Fitting a minibinder to a 4Fe-4S dicluster protein

A surface that mixes acidic side chains with exposed hydrophobic ones asks a binder to complement charge in one place and exclude water close by. This site on a 4Fe-4S dicluster domain-containing protein from Pseudomonadota posed that problem, mostly along loops. All structures and changes in binding described here were computed, not measured.

Target sequence: MSLAASSSRRRGEPDLIHTVIKEPTMAMKIIADECTACGDCKPACPTKSITEKGGVFRIAADTCTECDGDADSPQCLAVCPAGDNCIVYL

Starting minibinder, 87 residues: GPNMSEEEIILLILILLLRRRLRRKARRIRRQNRRRGNGGGGEEKFRKQLRRVVRRIVKQQPAPVRNLSPAAVERLTDETFREVMRQ

Predicted complex (target, then binder):
Amino acid sequence: MSLAASSSRRRGEPDLIHTVIKEPTMAMKIIADECTACGDCKPACPTKSITEKGGVFRIAADTCTECDGDADSPQCLAVCPAGDNCIVYL
Amino acid sequence: GPNMSEEEIILLILILLLRRRLRRKARRIRRQNRRRGNGGGGEEKFRKQLRRVVRRIVKQQPAPVRNLSPAAVERLTDETFREVMRQ
């Protein structure tokens, strides 16, 4: 009997159901070209997510929380002398 | 219309799911901007922040969302912005 009944009209689930929307990251990012290398952001981070190597500062996105639970706003951004040009939401 | 392909339907659903997450992220950013003091920068700063975030989030998604045109990404940004500012 018809293969069409087995394939087309029923629930041949499209790949959509197996596609997973990746959750947006909750983290801040340092724009290297705008960073003045002052270092103030590192001690301000409540999760110790900021590291320095060779004058380059980076935020670990996997541990950064945007200061949720620790402060009303991202503290690295609050202390950064270049402000919103340097430290942005990821 | 009634002639949407399966791929178009899949993309629409993925965008609807993504829009919920974009709104949540956008509301968080707006709330934190307000808490940082004078509200400096205001609407234009928030729109700029959101554009950057939406572009990055879209690029992190699987196909077909990752492959949205720049114009579609900008429309998604504008819609998210308007929805958040309406609240």
């Amino acid at each position: 009997m018809s293969l069409a009944a087995s394939s087309s009209r029923r629930r041949g689930e499209p790949d959509l159901i197996h596609t997973v929307i990746k959750e947006p990251t909750m983290a801040m990012k340092i724009i290297a070209d705008e960073c003045t290398a002052c270092g103030d952001c590192k001690p301000a981070c409540p999760t110790k997510s900021i590291t320095e190597k060779g004058g380059v500062f980076r935020i670990a996105a996997d541990t950064c929380t945007e200061c949720d639970g620790d402060a009303d706003s991202p503290q690295c951004l609050a202390v950064c002398p270049a402000g919103d040009n340097c430290i942005v939401y990821l | 219309g009634p002639n949407m392909s399966e791929e178009e339907i899949i993309l629409l659903i993925l965008i609807l799911l993504l829009r919920r997450r974009l709104r949540r992220k956008a509301r968080r950013i707006r709330r934190q901007n307000r808490r940082r003091g004078n509200g400096g920068g205001g609407e234009e700063k928030f729109r700029k922040q959101l554009r950057r975030v939406v572009r990055r989030i879209v690029k992190q998604q699987p196909a077909p969302v990752r492959n949205l045109s720049p114009a579609a990404v900008e429309r998604l940004t504008d819609e998210t912005f308007r929805e958040v500012m309406r609240q």

The binder's first helix ran from the target's Ile21, past its acidic Glu66 and Asp68, to its Asp84. The second helix covered the target's Val88, Tyr89 and Leu90. Each step mutated the best binder so far, called the reference, and was compared with it.

The first step changed Leu14 to Gln in the first helix and Val65 to Ile in a loop, and was expected to weaken the complex greatly. Leu14 had rested on the target's Ile21, which Val65 only grazed. The variant could not be placed reliably, but polar glutamine plausibly made a poor partner for isoleucine.

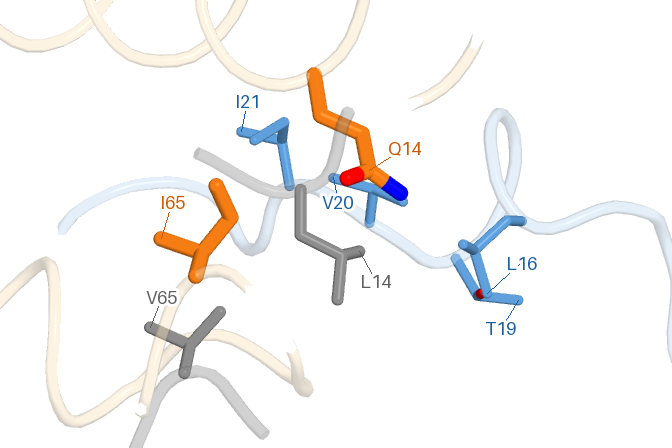
Leu14 to Gln and Val65 to Ile near the target's Val20 and Ile21, with old side chains gray, new ones orange and target residues blue. The close-ups each come from a single predicted structure, whose polar contacts are dashed; some don't hold up in repeat predictions, and the text doesn't count them.

With Arg28 to Lys in the first helix and Val53 to Phe in the second, the modelled complex seemed far more loosely bound, with no dependable arrangement. Arg28 had formed salt bridges to the target's Glu66 and Asp68 and hydrogen bonds to its backbone. Lysine keeps the charge but lacks arginine's broad array of donors. Phenylalanine may also have crowded the target's Tyr89.

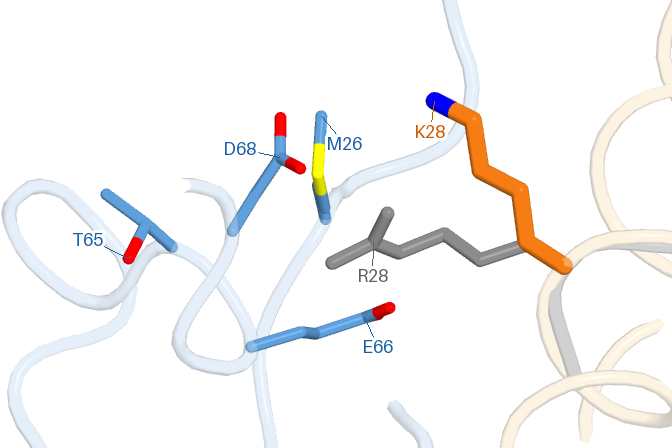
Arg28 to Lys, overlaid on the reference pose beside the target's Glu66 and Asp68.

Within the second helix, Val53 to Leu and Gln60 to Asn sharply decreased predicted affinity. Val53 had packed against the target's Tyr89, while Gln60 only brushed its Lys22 and Thr25. No trustworthy structure emerged, so a poor fit for the larger leucine remained a guess.

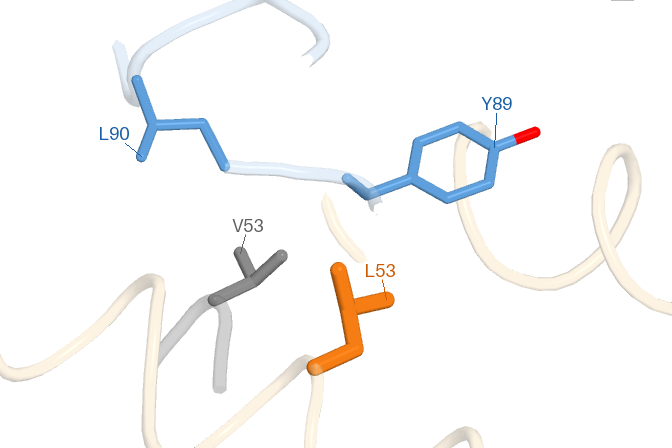
Val53 to Leu beside the target's Tyr89 and Leu90.

Changing Ile10 to Leu, Leu14 to Tyr and Gln32 to Phe in the first helix was expected to weaken the complex severely, and left its geometry uncertain. Ile10 had made no lasting contact, but Gln32 had hydrogen-bonded to the target's Tyr89 and Glu66 backbone. Phenylalanine cannot make those bonds, though a bulky Tyr14 could also have contributed.

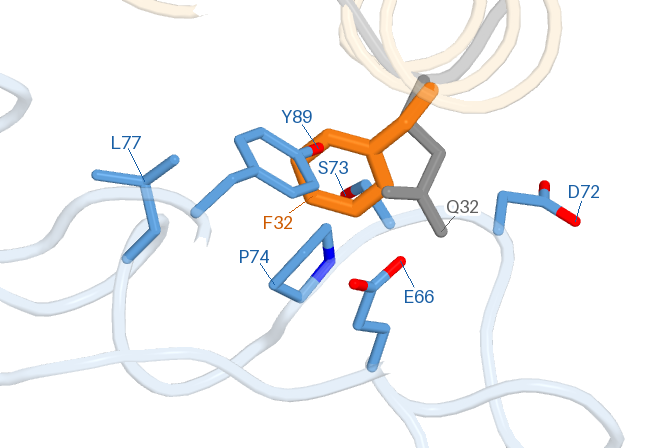
Gln32 to Phe, overlaid on the reference pose near the target's Glu66, Pro74 and Tyr89.

With Ile29 to Phe in the first helix and Arg56 to Met in the second, predicted binding was much looser and no clear pose formed. Methionine removed a positive charge near the target's Lys29, which might have helped. However, Ile29 had lain against the target's Tyr89, where a ring may have been too large.

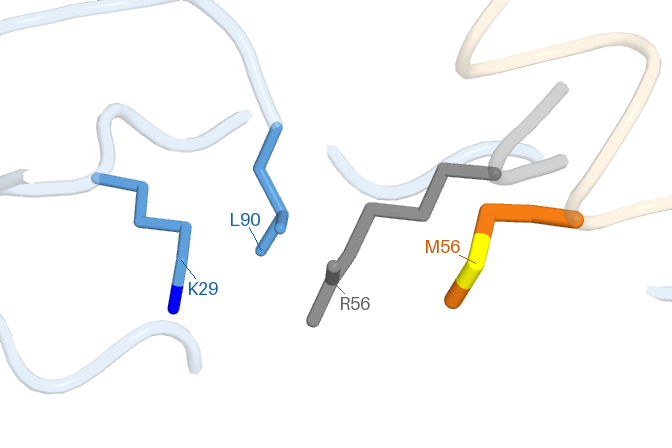
Arg56 to Met, overlaid on the reference pose by the target's Lys29 and Leu90.

Mutating Ile29 to Trp and the second helix's Arg52 to Gln greatly decreased computed affinity. The old residues had touched the target's Tyr89 and Val88, respectively. The new contacts could not be established, but the result again suggested little room for a ring at binder position 29.

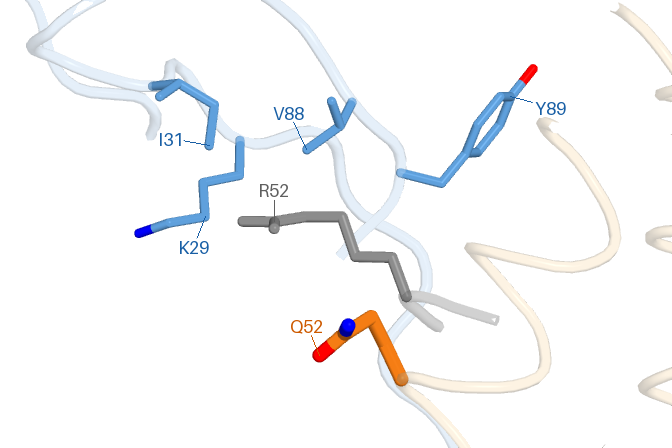
Arg52 to Gln, overlaid on the reference pose near the target's Val88 and Tyr89.

Ile13 to Leu and Arg21 to Val in the first helix, with Ala63 to Pro in a loop, were expected to strengthen the complex, and all three entered the reference. Binder positions 13 and 63 had no persistent target contact before or after. Val21 kept arginine's packing on the target's Pro24 but gave up its salt bridge to the target's Glu23, and the binder's Lys25 and Arg28 each lost a hydrogen bond to the target backbone. A compact hydrophobic residue may suit the proline ring, but the contacts did not explain the gain.

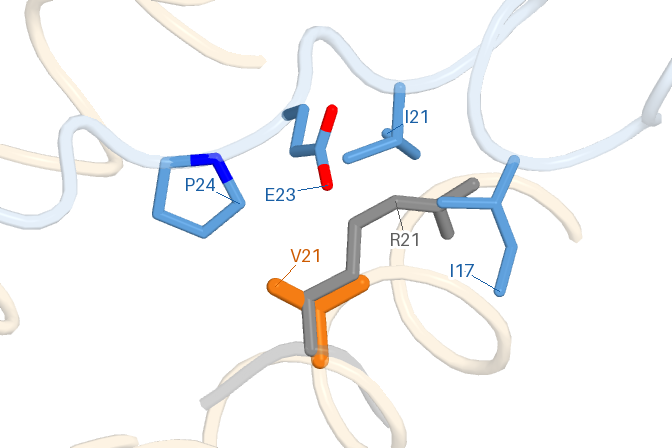
Arg21 to Val beside the target's Ile21, Glu23 and Pro24.

With Gln49 to Val and Arg56 to Tyr in the second helix, plus Gln61 to Glu in the following loop, the modelled complex seemed far looser and lacked a settled pose. Gln49 and Arg56 had contacted the target's Tyr89 and Leu90, and Gln61 had hydrogen-bonded to its Lys22 backbone. Glutamate's lack of a side-chain donor offered one possible explanation.

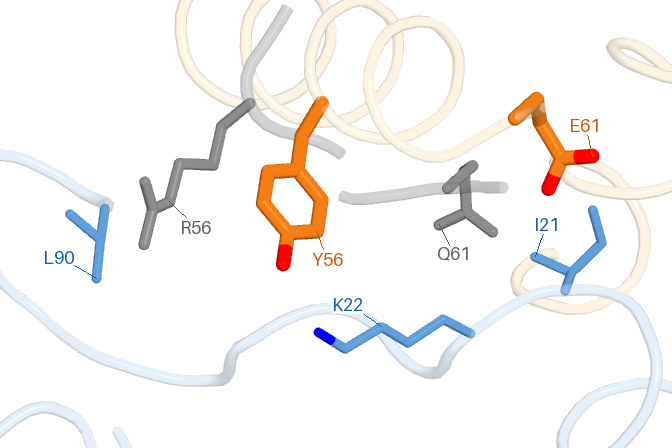
Arg56 to Tyr and Gln61 to Glu, overlaid on the reference pose with the target's Ile21, Lys22 and Leu90.

Leu18 to Ile in the first helix and Pro62 to Leu in the loop steeply lowered predicted affinity, leaving no reliable placement. Leu18 had covered the target's Ile21, while Pro62 scarcely reached its Val20. Altered branching may have spoiled the packing, or losing proline may have loosened the loop.

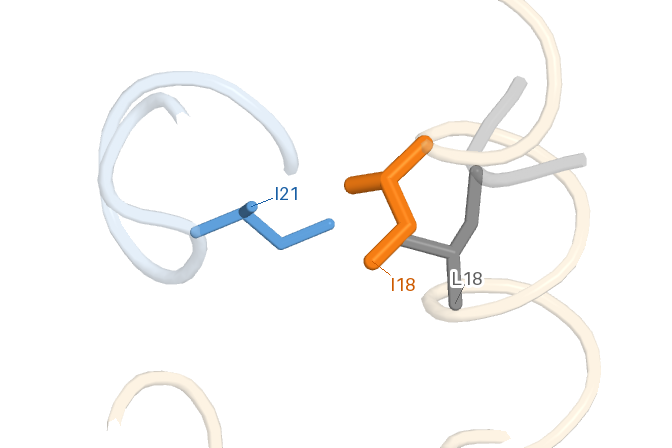
Leu18 to Ile beside the target's Ile21.

Changing Arg52 to Lys and Arg56 to Ser was expected to weaken the complex. The arginines had packed on the target's Val88 and Leu90, which the shorter replacements hardly reached. Arg52's hydrogen bond to the target's Tyr89 backbone vanished, as did Gln49's packing on that tyrosine. A new bond from Gln60 to the target's Thr25 backbone apparently did not compensate.

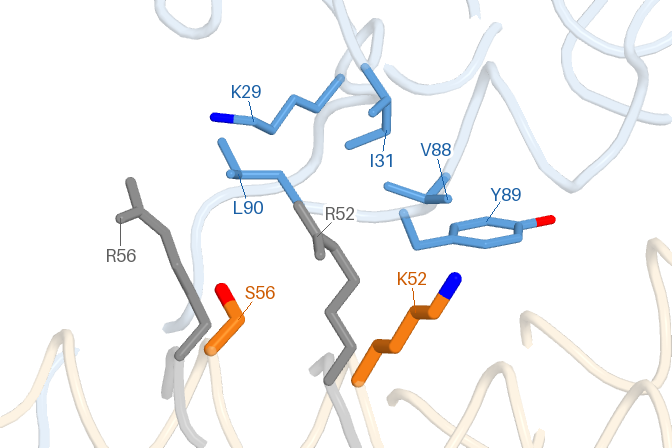
Arg52 to Lys and Arg56 to Ser near the target's Val88, Tyr89 and Leu90.

With Leu18 to Met, Lys25 to His and Gln32 to Asn in the first helix, the computed complex seemed far more loosely bound. Met18 still met the target's Ile21, and Asn32 kept the hydrogen bond to its Tyr89 while losing touch with its Ser73. His25 lay against the target's Pro24 and Met26 but lacked lysine's salt bridge to its Glu66, plausibly the costliest change.

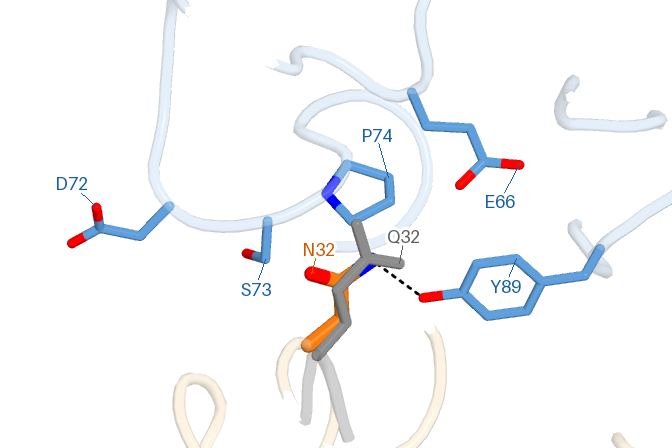
Gln32 to Asn among the target's Ser73, Pro74 and Tyr89.

Within the binder, Arg52 to Asp and Val53 to Asp drastically decreased predicted affinity, and no credible pose remained. Both residues had packed against the target's Val88 and Tyr89 segment, where carboxylates would probably be costly to bury.

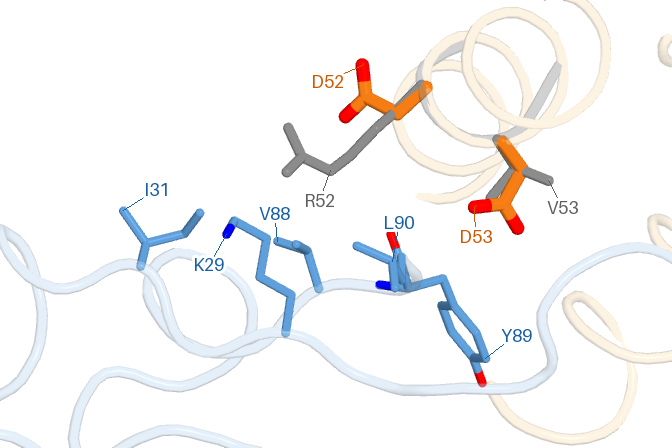
Arg52 to Asp and Val53 to Asp, overlaid on the reference pose by the target's Val88 and Tyr89.

Arg52 to Ala together with Arg56 to Met was expected to weaken the complex greatly. Met56 preserved packing on the target's Leu90, whereas Ala52 lost both the contact with its Val88 and the bond to its Tyr89 backbone. That pointed toward Arg52, although the mutations were not tested separately.

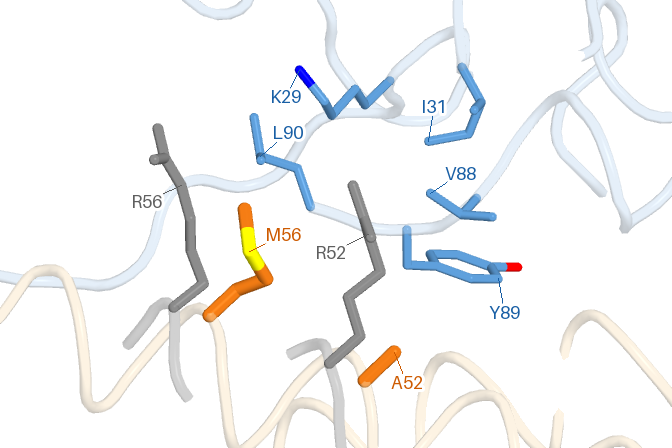
Arg52 to Ala and Arg56 to Met near the target's Val88, Tyr89 and Leu90.

With Gln32 to Asn and the second helix's Ile57 to Phe, the modelled complex seemed more tightly bound, and this variant became the reference. Asn32 retained contact with the target's Ser73 and Pro74 and the bond to its Tyr89. Phe57 reached the target's Glu23 as well as its Pro24, perhaps through the ring's broader surface. The binder's Lys25 gained bonds to the target backbone at Thr25 and Leu90, while its Arg36, Gln49 and Arg52 each lost a contact. Asn32 had now appeared in both a loss and a gain, a reminder not to judge one mutation by its group's result.

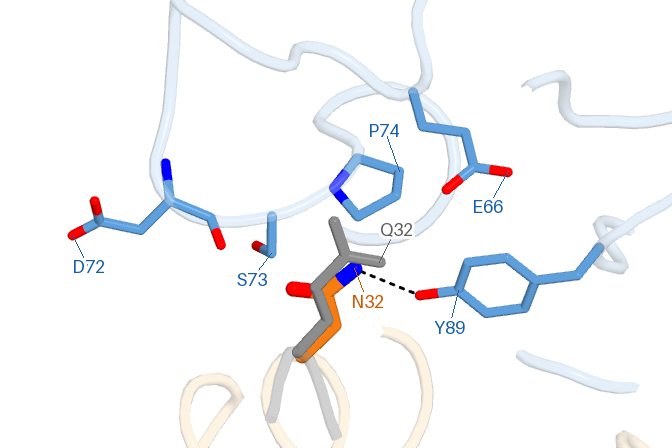
Gln32 to Asn beside the target's Ser73, Pro74 and Tyr89.

Mutating Asn32 to Val, Gln49 to His and Gln60 to Leu sharply decreased computed affinity. Val32 and Leu60 could not keep the hydrogen bonds to the target's Tyr89 and Thr25, and the binder's Arg35 lost its hold on the target's Asp72. These losses seemingly outweighed a new hydrogen bond from His49 to the target's Asp84 and a salt bridge from the binder's Arg24 to the target's Asp68.

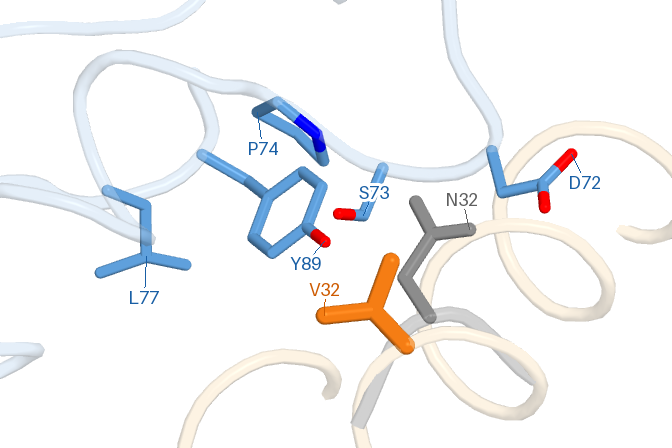
Asn32 to Val near the target's Asp72, Ser73 and Tyr89.

Changing Lys25 to Asn and Ile29 to Glu was expected to weaken the complex severely. No pose was convincing, but the pair removed a positive partner for the target's Glu66 and put a charge where isoleucine had met its Tyr89. Either could have hurt.

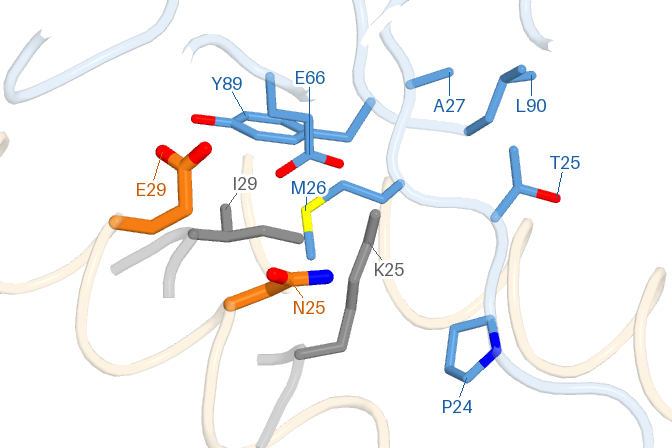
Lys25 to Asn and Ile29 to Glu, overlaid on the reference pose near the target's Thr25, Glu66 and Tyr89.

With Lys45 to Glu and Arg56 to His in the second helix, the predicted complex seemed more tightly bound, and both mutations were kept. His56 packed on the target's Leu90 as arginine had. Glu45 still touched the target's Asp84, but replaced a salt bridge with neighbouring negative charges. The contacts did not account for this improvement.

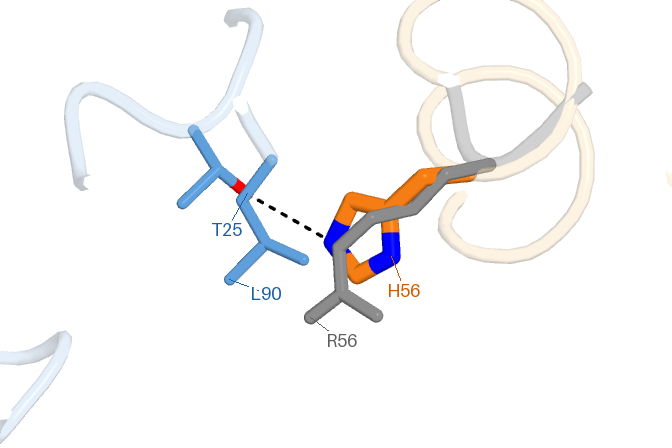
Arg56 to His beside the target's Thr25 and Leu90.

This reference was the best design overall, with a confidently modelled interface and far better predicted binding than the start. It carried Ile13 to Leu, Arg21 to Val, Gln32 to Asn, Lys45 to Glu, Arg56 to His, Ile57 to Phe and Ala63 to Pro.

Final sequence: GPNMSEEEIILLLLILLLRRVLRRKARRIRRNNRRRGNGGGGEEEFRKQLRRVVRHFVKQQPPPVRNLSPAAVERLTDETFREVMRQ

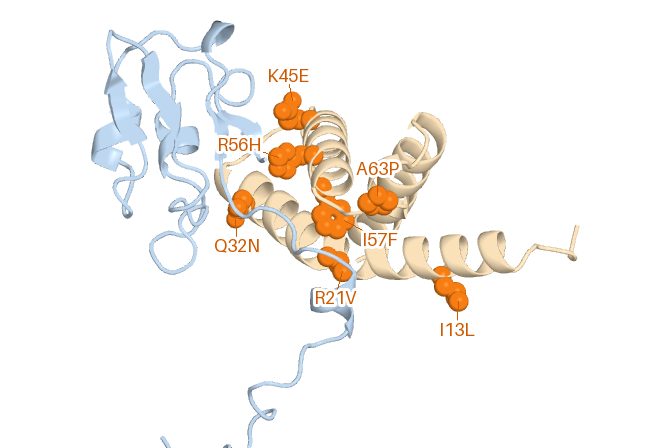
The final complex, with the target pale blue, the binder pale orange and side chains that differ from the start as orange spheres.

The predictions favored a binder with positive side chains at 25, 28, 35 and 36, facing the target's Glu66, Asp68, Asp72 and Asp84. Hydrophobic binder residues at 14, 17, 18, 21 and 57 covered the patch around the target's Ile21 and Pro24, with the binder's Gln61 bonding to the backbone nearby. The target's Tyr89 was best served by modest aliphatic residues at binder positions 29 and 53 and a hydrogen-bonding amide at 32. Its Val88 and Leu90 suited a long arginine at 52 and a residue large enough to pack, such as histidine, at 56. Although mutations always came in groups, the predictions argued against rings or acids at 29 and 53, nonpolar residues at 32, shorter side chains at 52, and replacing Lys25 or Arg28.